# Side-chain swaps in a minibinder against an ABM domain-containing protein

The target is an ABM domain-containing protein.

Target sequence: MLSSGFYITAELKIKDKDRILETREALQALCKLTLQQEPGCSLFQLHQCQQEPTRLLLWERFDSEQAYHAHFKQPHTQHYLSKDLTEVMQHFVSDIVL

Starting binder sequence: MSAEELREEILIRARELHRIAKKSGDSDATNAVVILYVWSSIGSTNEEAILEPARKIVRLAREHGVAREDVERAIELIREIIALGRRVKRLRQ

Structure prediction before any mutation:
Amino acid sequence: MLSSGFYITAELKIKDKDRILETREALQALCKLTLQQEPGCSLFQLHQCQQEPTRLLLWERFDSEQAYHAHFKQPHTQHYLSKDLTEVMQHFVSDIVL
Amino acid sequence: MSAEELREEILIRARELHRIAKKSGDSDATNAVVILYVWSSIGSTNEEAILEPARKIVRLAREHGVAREDVERAIELIREIIALGRRVKRLRQ
């Protein structure tokens, strides 16, 4: 069950439709490493739009804004960003509604 | 302006800034643009989370010989992004 926290919703677009598989694999690796190596992250899940395969959603939960800040210092995050595979279409913070 | 409209204005500017940073040929510069965008778009209260990437973009663009006109445009975009992000911050509470 999901608990209160620092949630991020990011809509991403794959820049090159000929690199969809590569991009999915890179993001799957990012998700796996984030969950394994960042104790402040409890959710980091990739979803792909079923009607538009270049449209992705990344749904995240961190314990705090500080934990989210630490995420951008991680080598696995910097490595993914350097590949320049996706662009952000939308990005915002939320929390659960009880 | 709503927070959603402010975030869109930040995104438009971040996209142009990303194109300029890419001329440096250094992924550290383009990564810094993404980081600046992320923290500005959520209205972060952590000033170093915003200022650190902002300084890095300009430093790396200059170091890698990006044209003076492009560096000046990048500085203008960074200032606008930061100002918009502070407006997002005010709307959070």

Every structure and binding outcome described here is a computational prediction, and none is measured.

## Candidate 1: Arg15 to Ile

Mut Arg15 to Ile | predicted affinity flag: DOWN, by a wide margin.

In binder helix 1, Arg15 forms a salt bridge with target Glu87 and a hydrogen bond to the backbone of target Val88. The short, nonpolar isoleucine can supply neither, which may be why this candidate has no reliable binding pose. The starting sequence remains the working design.

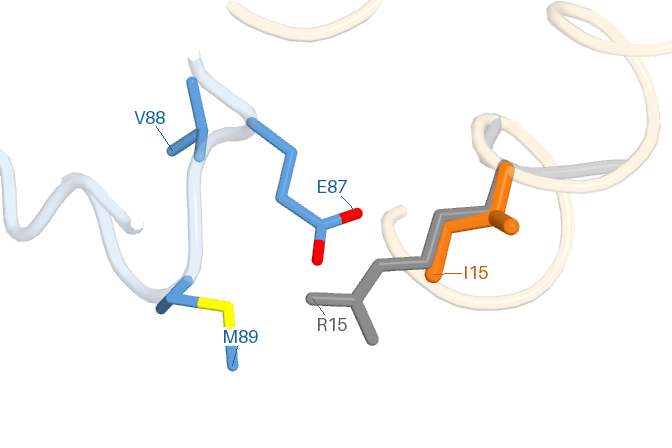
Arg15 to Ile, laid onto the earlier pose, with the old side chain gray, the new one orange and target Glu87, Val88 and Met89 blue. Dashes in these pictures mark polar contacts in a single prediction; only those that persist from model to model count as bonds in the text.

## Candidate 2: Asn31 to Leu and Trp39 to Tyr

For predicted binding, swapping Asn31 to Leu together with Trp39 to Tyr is very harmful.

Both sit in binder helix 2. Asn31 hydrogen-bonds to the target's Gln78 side chain and to its backbone at Gln78 and Ser82, while Trp39 lies against target Glu65, Tyr68, His69 and Phe72. Leucine cannot make those bonds, and tyrosine offers a smaller ring. No dependable pose emerges, and the two effects cannot be separated. Neither swap is kept.

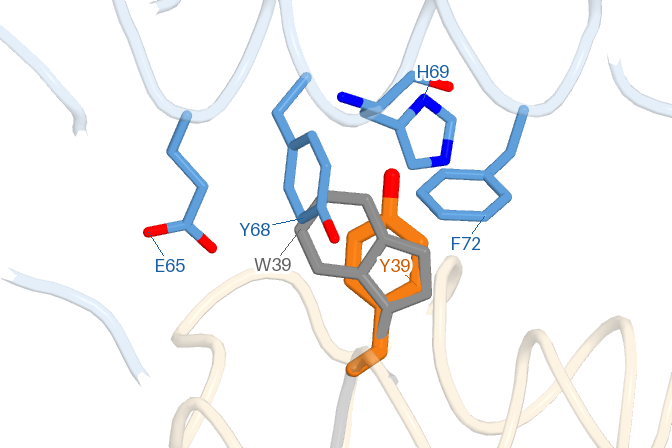
Trp39 to Tyr, laid onto the earlier pose, with target Glu65, Tyr68, His69 and Phe72.

## Candidate 3: Ser44 to Arg

If Ser44 to Arg is introduced into the binder, binding is predicted to weaken greatly.

Ser44, in a binder loop, hydrogen-bonds to target Glu65. Arginine could in principle pair with that acid, yet the candidate cannot be placed on the target with confidence. The loop may have room only for a small side chain, and serine stays.

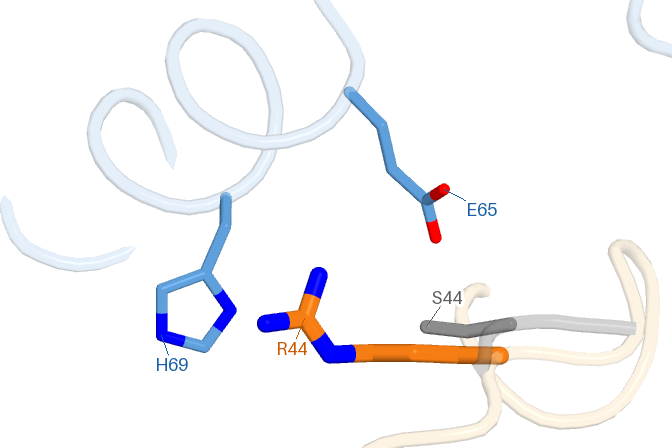
Ser44 to Arg, with target Glu65 and His69.

## Candidate 4: Ser27 to Asp

Mut Ser27 to Asp | predicted affinity flag: DOWN, steeply.

Ser27 in binder helix 2 rests against target Ser82, and aspartate keeps that contact. Elsewhere, binder Arg15 loses its hydrogen bond to the target's Val88 backbone. These changes hardly explain so large a drop, though an added negative charge may be costly at this spot. The swap is dropped.

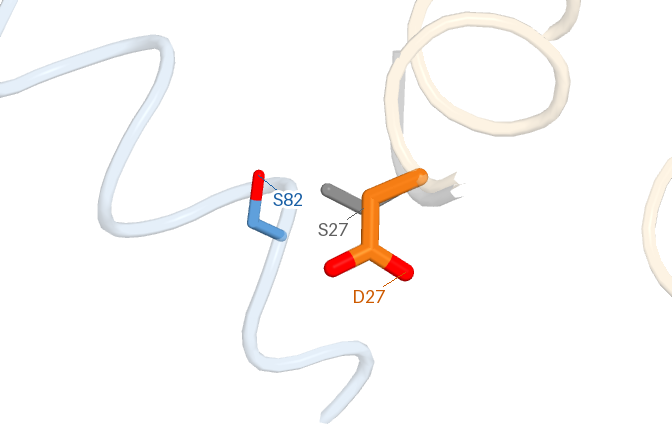
Ser27 to Asp, with target Ser82.

## Candidate 5: Val34 to Leu and Ala49 to Ser

For modelled binding, the combination of Val34 to Leu and Ala49 to Ser is harmful.

Position 34 in binder helix 2 meets target Leu81 with either side chain, and position 49 in helix 3 only grazes target His69 before and after. Binder Arg7 gains contact with target Phe92, and binder His18 gains a hydrogen bond to target Asp84, so the contacts do not account for the decline. The working design is unchanged.

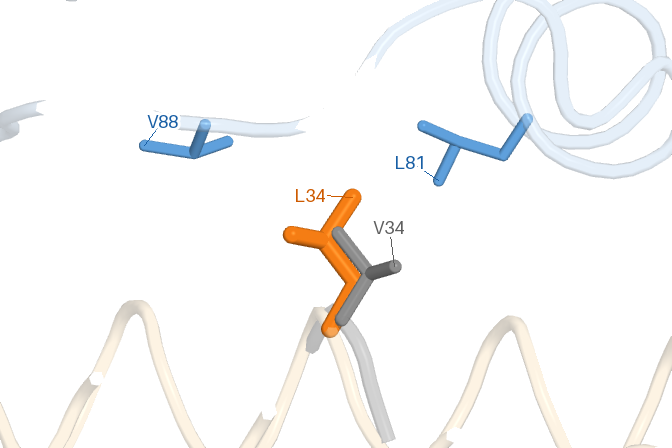
Val34 to Leu, with target Leu81 and Val88.

## Candidate 6: Arg15 to Tyr

If the binder takes Arg15 to Tyr, binding is expected to become far weaker.

Tyrosine is large and can donate a hydrogen bond, but it has no positive charge to offer target Glu87. As with isoleucine, no trustworthy pose results. Two quite different replacements now suggest that the salt bridge matters, and Arg15 is retained.

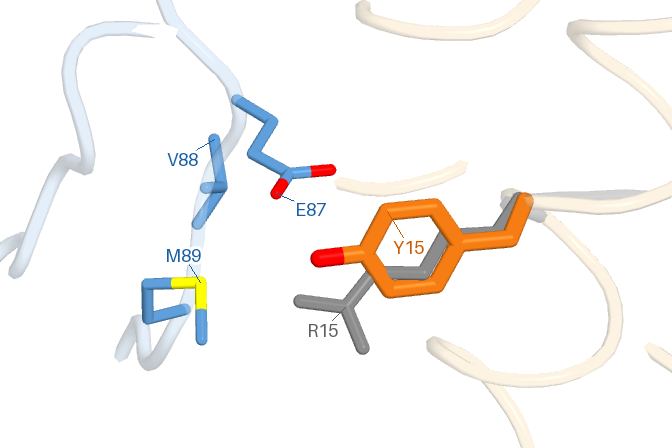
Arg15 to Tyr, laid onto the earlier pose, with target Glu87, Val88 and Met89.

## Candidate 7: Arg7 to Asn

Mut Arg7 to Asn | predicted affinity flag: FLAT.

Arg7 in binder helix 1 only brushes target His91 and Phe92, and the shorter asparagine makes no lasting contact. Binder Ile42 also loses its packing against target Tyr68, and binder Arg92 its salt bridge with target Glu65. None of these contacts appears decisive in this setting. With nothing gained, the swap is left out.

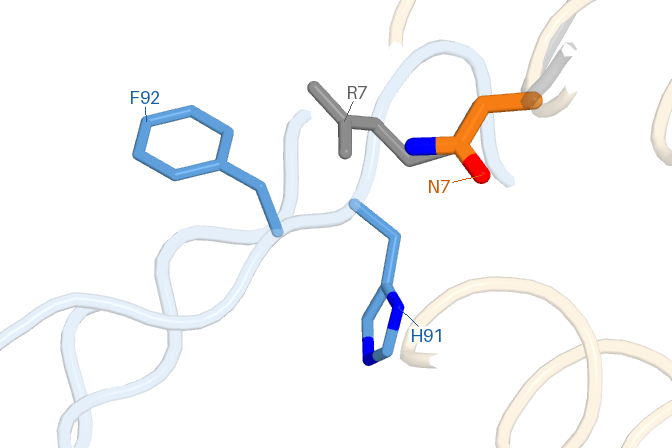
Arg7 to Asn, with target His91 and Phe92.

## Candidate 8: Val34 to Leu and Ser44 to His

For computed binding, pairing Val34 to Leu with Ser44 to His is severely harmful.

In the working design, Val34 touches target Leu81 and Ser44 bonds to target Glu65. With both enlarged, the binder finds no convincing placement. This fits the idea that position 44 needs a small residue, but leucine at 34 also appears in candidate 5 and may share the blame. Both are set aside.

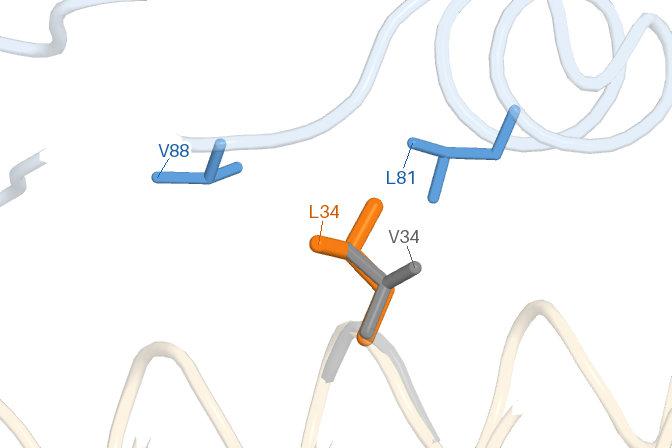
Val34 to Leu, laid onto the earlier pose, with target Leu81 and Val88.

## Candidate 9: Asn31 to Tyr and Ile42 to Glu

If Asn31 to Tyr and Ile42 to Glu are introduced together, predicted binding falls sharply.

Ile42 in binder helix 2 sits against a hydrophobic patch of target Phe6, Tyr68 and Val93, where a charged glutamate would probably be costly to bury. At binder position 31, a bulky ring is unlikely to reproduce the compact amide's hydrogen bonds to target Gln78 and Ser82. The pose is uncertain and either swap could be responsible, so neither goes forward.

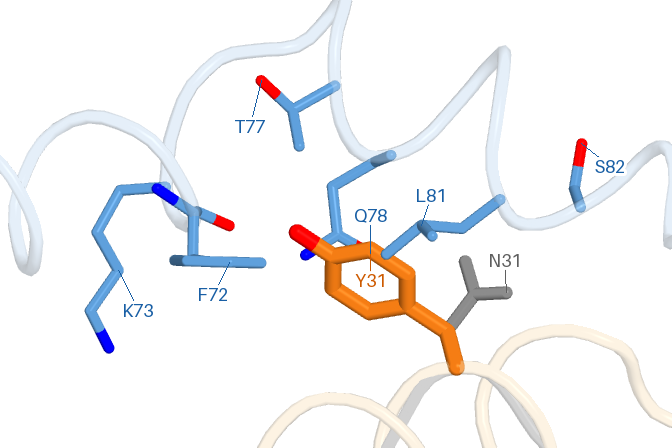
Asn31 to Tyr, laid onto the earlier pose, with target Phe72, Lys73, Thr77, Gln78, Leu81 and Ser82.

## Candidate 10: Asn46 to Arg and Ala49 to Arg

Mut Asn46 to Arg, Ala49 to Arg | predicted affinity flag: DOWN, heavily.

Binder loop residue Asn46 lightly touches target Glu65 and His69, and binder Ala49 just reaches the same histidine. With two arginines there, no reliable complex is predicted. Crowding or repulsion between the neighbouring positive charges is plausible, though neither swap is tested alone. The working design stands.

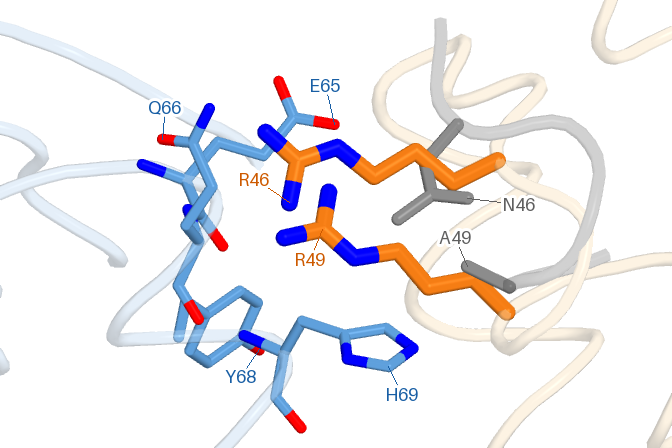
Asn46 to Arg and Ala49 to Arg, laid onto the earlier pose, with target Glu65, Gln66, Tyr68 and His69.

## Candidate 11: Leu11 to Asn

For predicted binding, Leu11 to Asn is of little consequence.

Leu11 in binder helix 1 makes a hydrophobic contact with target Met89. Asparagine instead hydrogen-bonds to the backbone of target Val88, while binder Arg15 loses its own bond to that backbone. One donor seems to replace another for no net benefit, and leucine stays.

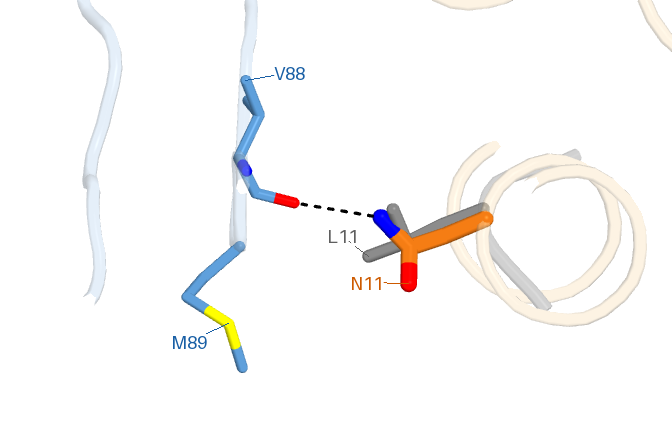
Leu11 to Asn, with target Val88 and Met89.

## Candidate 12: Trp39 to Phe

If Trp39 to Phe is introduced into the binder, binding is predicted to improve.

Phenylalanine keeps the contacts with target Tyr68, His69 and Phe72 and gives up the one with Glu65. A smaller, wholly nonpolar ring may fit this aromatic cluster without pressing on the acid. The similarly sized tyrosine in candidate 2 comes with a second swap, so it is no clean comparison. Phe39 enters the working design.

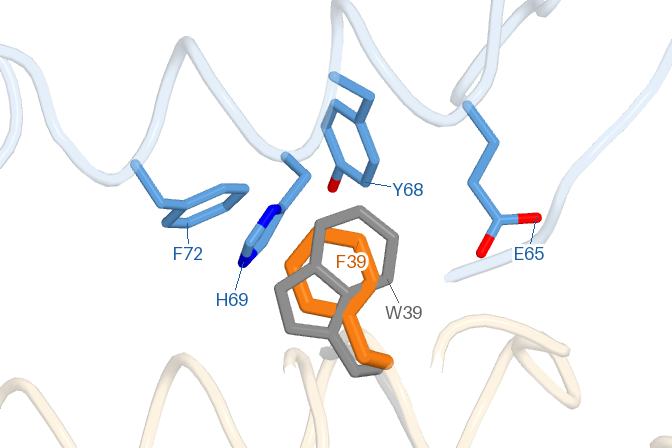
Trp39 to Phe, with target Glu65, Tyr68, His69 and Phe72.

## Candidate 13: Ile35 to Thr

Mut Ile35 to Thr | predicted affinity flag: UP.

Ile35 in binder helix 2 leans on target Phe72, which the smaller threonine scarcely reaches. Meanwhile, binder Asn31 gains packing against target Gln78. Less bulk at 35 may let the preceding turn of the helix settle more closely on the target. Thr35 is carried forward alongside Phe39.

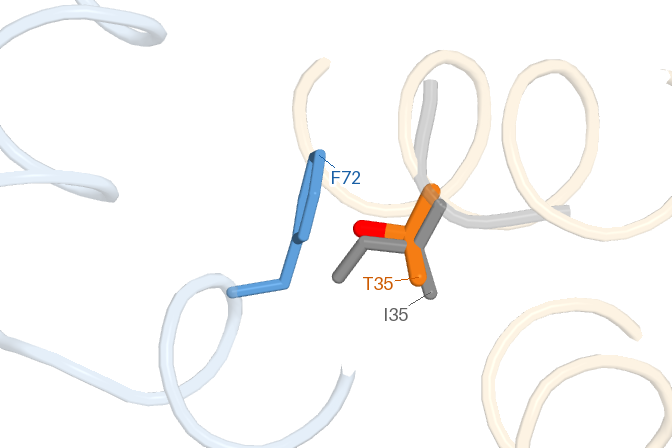
Ile35 to Thr, with target Phe72.

## Candidate 14: Ala49 to Gln

For modelled binding, Ala49 to Gln is strongly detrimental.

In the current working design, Ala49 sits directly against target His69. Glutamine does too, but the binder shifts. Its Arg15 no longer packs against target Glu87, and its Asn31 and Tyr37 lose their hydrogen bonds to the target backbone at Ser82 and Val88, respectively. The longer side chain probably acts as a wedge, disturbing distant contacts. Alanine is kept.

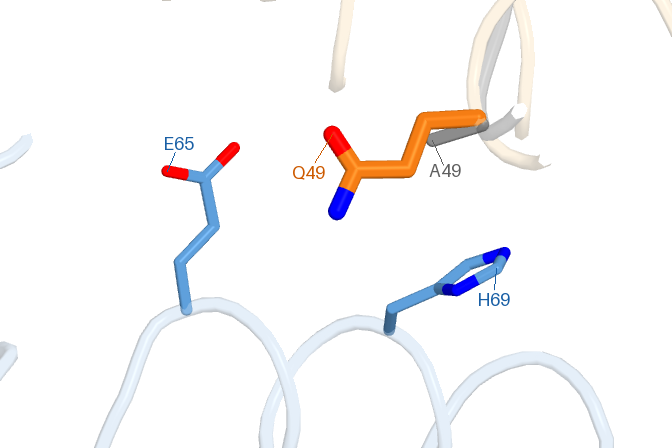
Ala49 to Gln, with target Glu65 and His69.

## Candidate 15: Arg15 to Phe

If the binder takes Arg15 to Phe, computed binding weakens drastically.

Arg15 both lies against target Glu87 and forms a salt bridge with it. With phenylalanine the pose changes, and the ring meets target His69 instead. This third uncharged replacement supports the inference that the charge pair helps hold the binder in register. The working design keeps arginine.

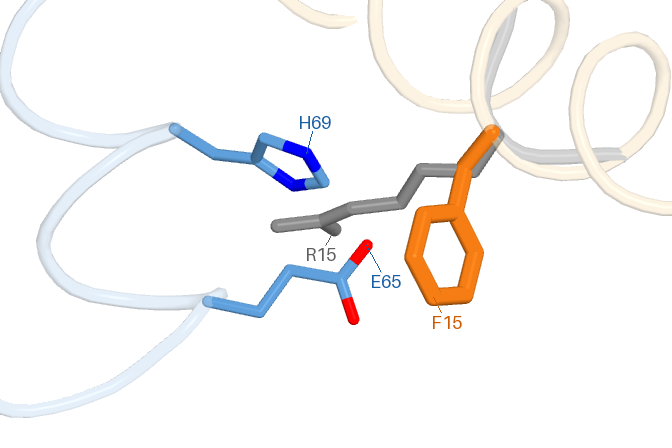
Arg15 to Phe, with the old binder laid onto the new pose beside target Glu65 and His69.

## Candidate 16: Asn46 to Asp

Mut Asn46 to Asp | predicted affinity flag: FLAT.

Where binder Asn46 only skims target Glu65 and His69, aspartate hydrogen-bonds to His69. The backbone of binder Thr45 also gains a bond to target Glu65. These new loop bonds may do little more than replace bonds to water. The swap is not adopted.

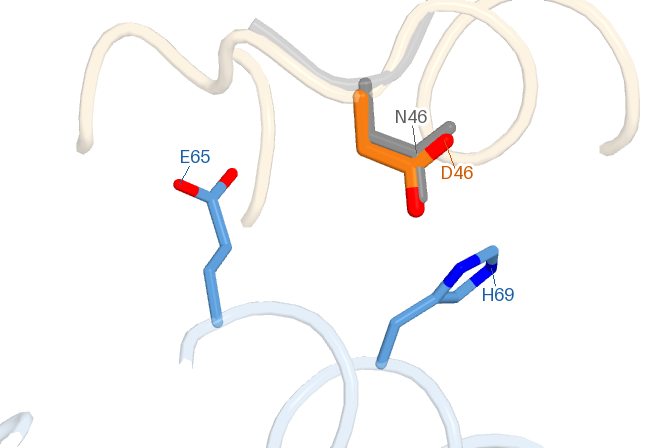
Asn46 to Asp, with target Glu65 and His69.

## Candidate 17: Tyr37 to Gln and Ser41 to Gly

For predicted binding, combining Tyr37 to Gln with Ser41 to Gly is beneficial.

Both lie in binder helix 2. Glutamine preserves tyrosine's hydrogen bond to the target's Val88 backbone but not its packing there, and glycine largely gives up serine's contact with target His91. Binder Arg15 and Val38 also lose packing against target Glu87 and His91, respectively.

In exchange, binder helix 1 engages target Gln90: Glu4 lies against it and bonds to it through its own backbone, and Arg7 adds another hydrogen bond. Trimming helix 2 may let helix 1 approach the target strand, although neither swap can be credited alone. Both join the working design.

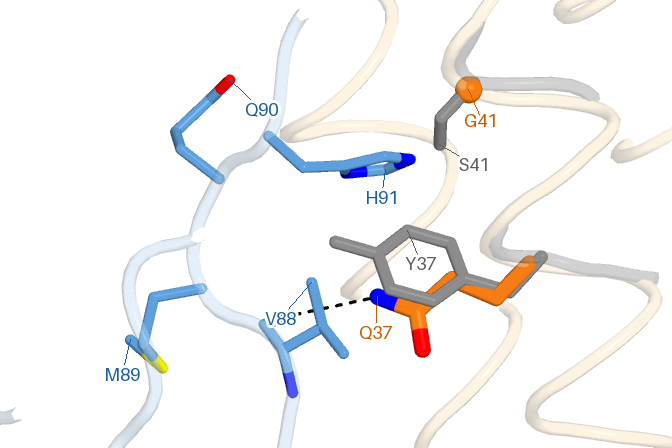
Tyr37 to Gln and Ser41 to Gly, with target Val88, Met89, Gln90 and His91.

## The design with Ile35 to Thr, Tyr37 to Gln, Trp39 to Phe and Ser41 to Gly

Candidate 17 is the best of the series. It is predicted to bind far better than the starting design, and its interface is modelled with confidence.

Final binder sequence: MSAEELREEILIRARELHRIAKKSGDSDATNAVVTLQVFSGIGSTNEEAILEPARKIVRLAREHGVAREDVERAIELIREIIALGRRVKRLRQ

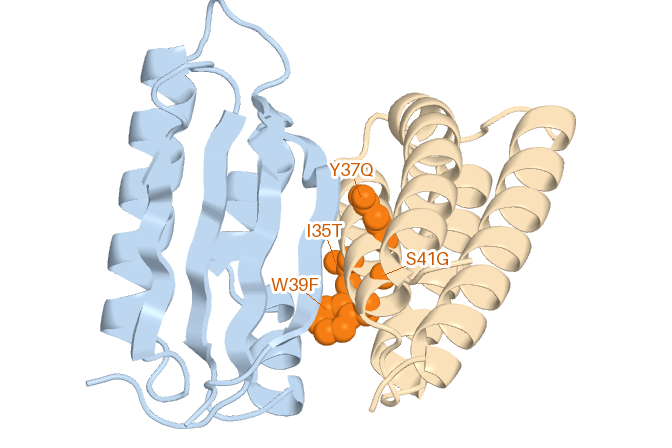
The whole final complex, with the target pale blue, the binder pale orange and side chains that differ from the start as orange spheres.

## What this target wants from a binder

On binder helix 1, the predictions favor arginine at 15, paired with target Glu87. Binder Lys22 adds a salt bridge to target Asp84, while Glu4 and Arg7 reach target Gln90. Binder position 11 accepts either leucine or asparagine.

On helix 2, they favor compact amides at 31 and 37 that bond to the target backbone, along with nonpolar side chains for the hydrophobic surface. Binder Val34 covers target Leu81, Val38 and Phe39 meet target Tyr68 and Phe72, and Ile42 meets target Tyr68 and Val93. Every improvement reduces bulk on this helix: phenylalanine at 39, threonine at 35, and glutamine at 37 together with glycine at 41. Small residues are also preferred at binder Ser27, Ser44 and Ala49, facing target Ser82, Glu65 and His69, respectively.

The predictions argue against uncharged replacements at binder position 15, aspartate at 27, and long side chains at 44 or 49. Replacing Asn31, enlarging Val34 and putting a charge at 42 also look unfavorable, though that evidence comes only from paired swaps.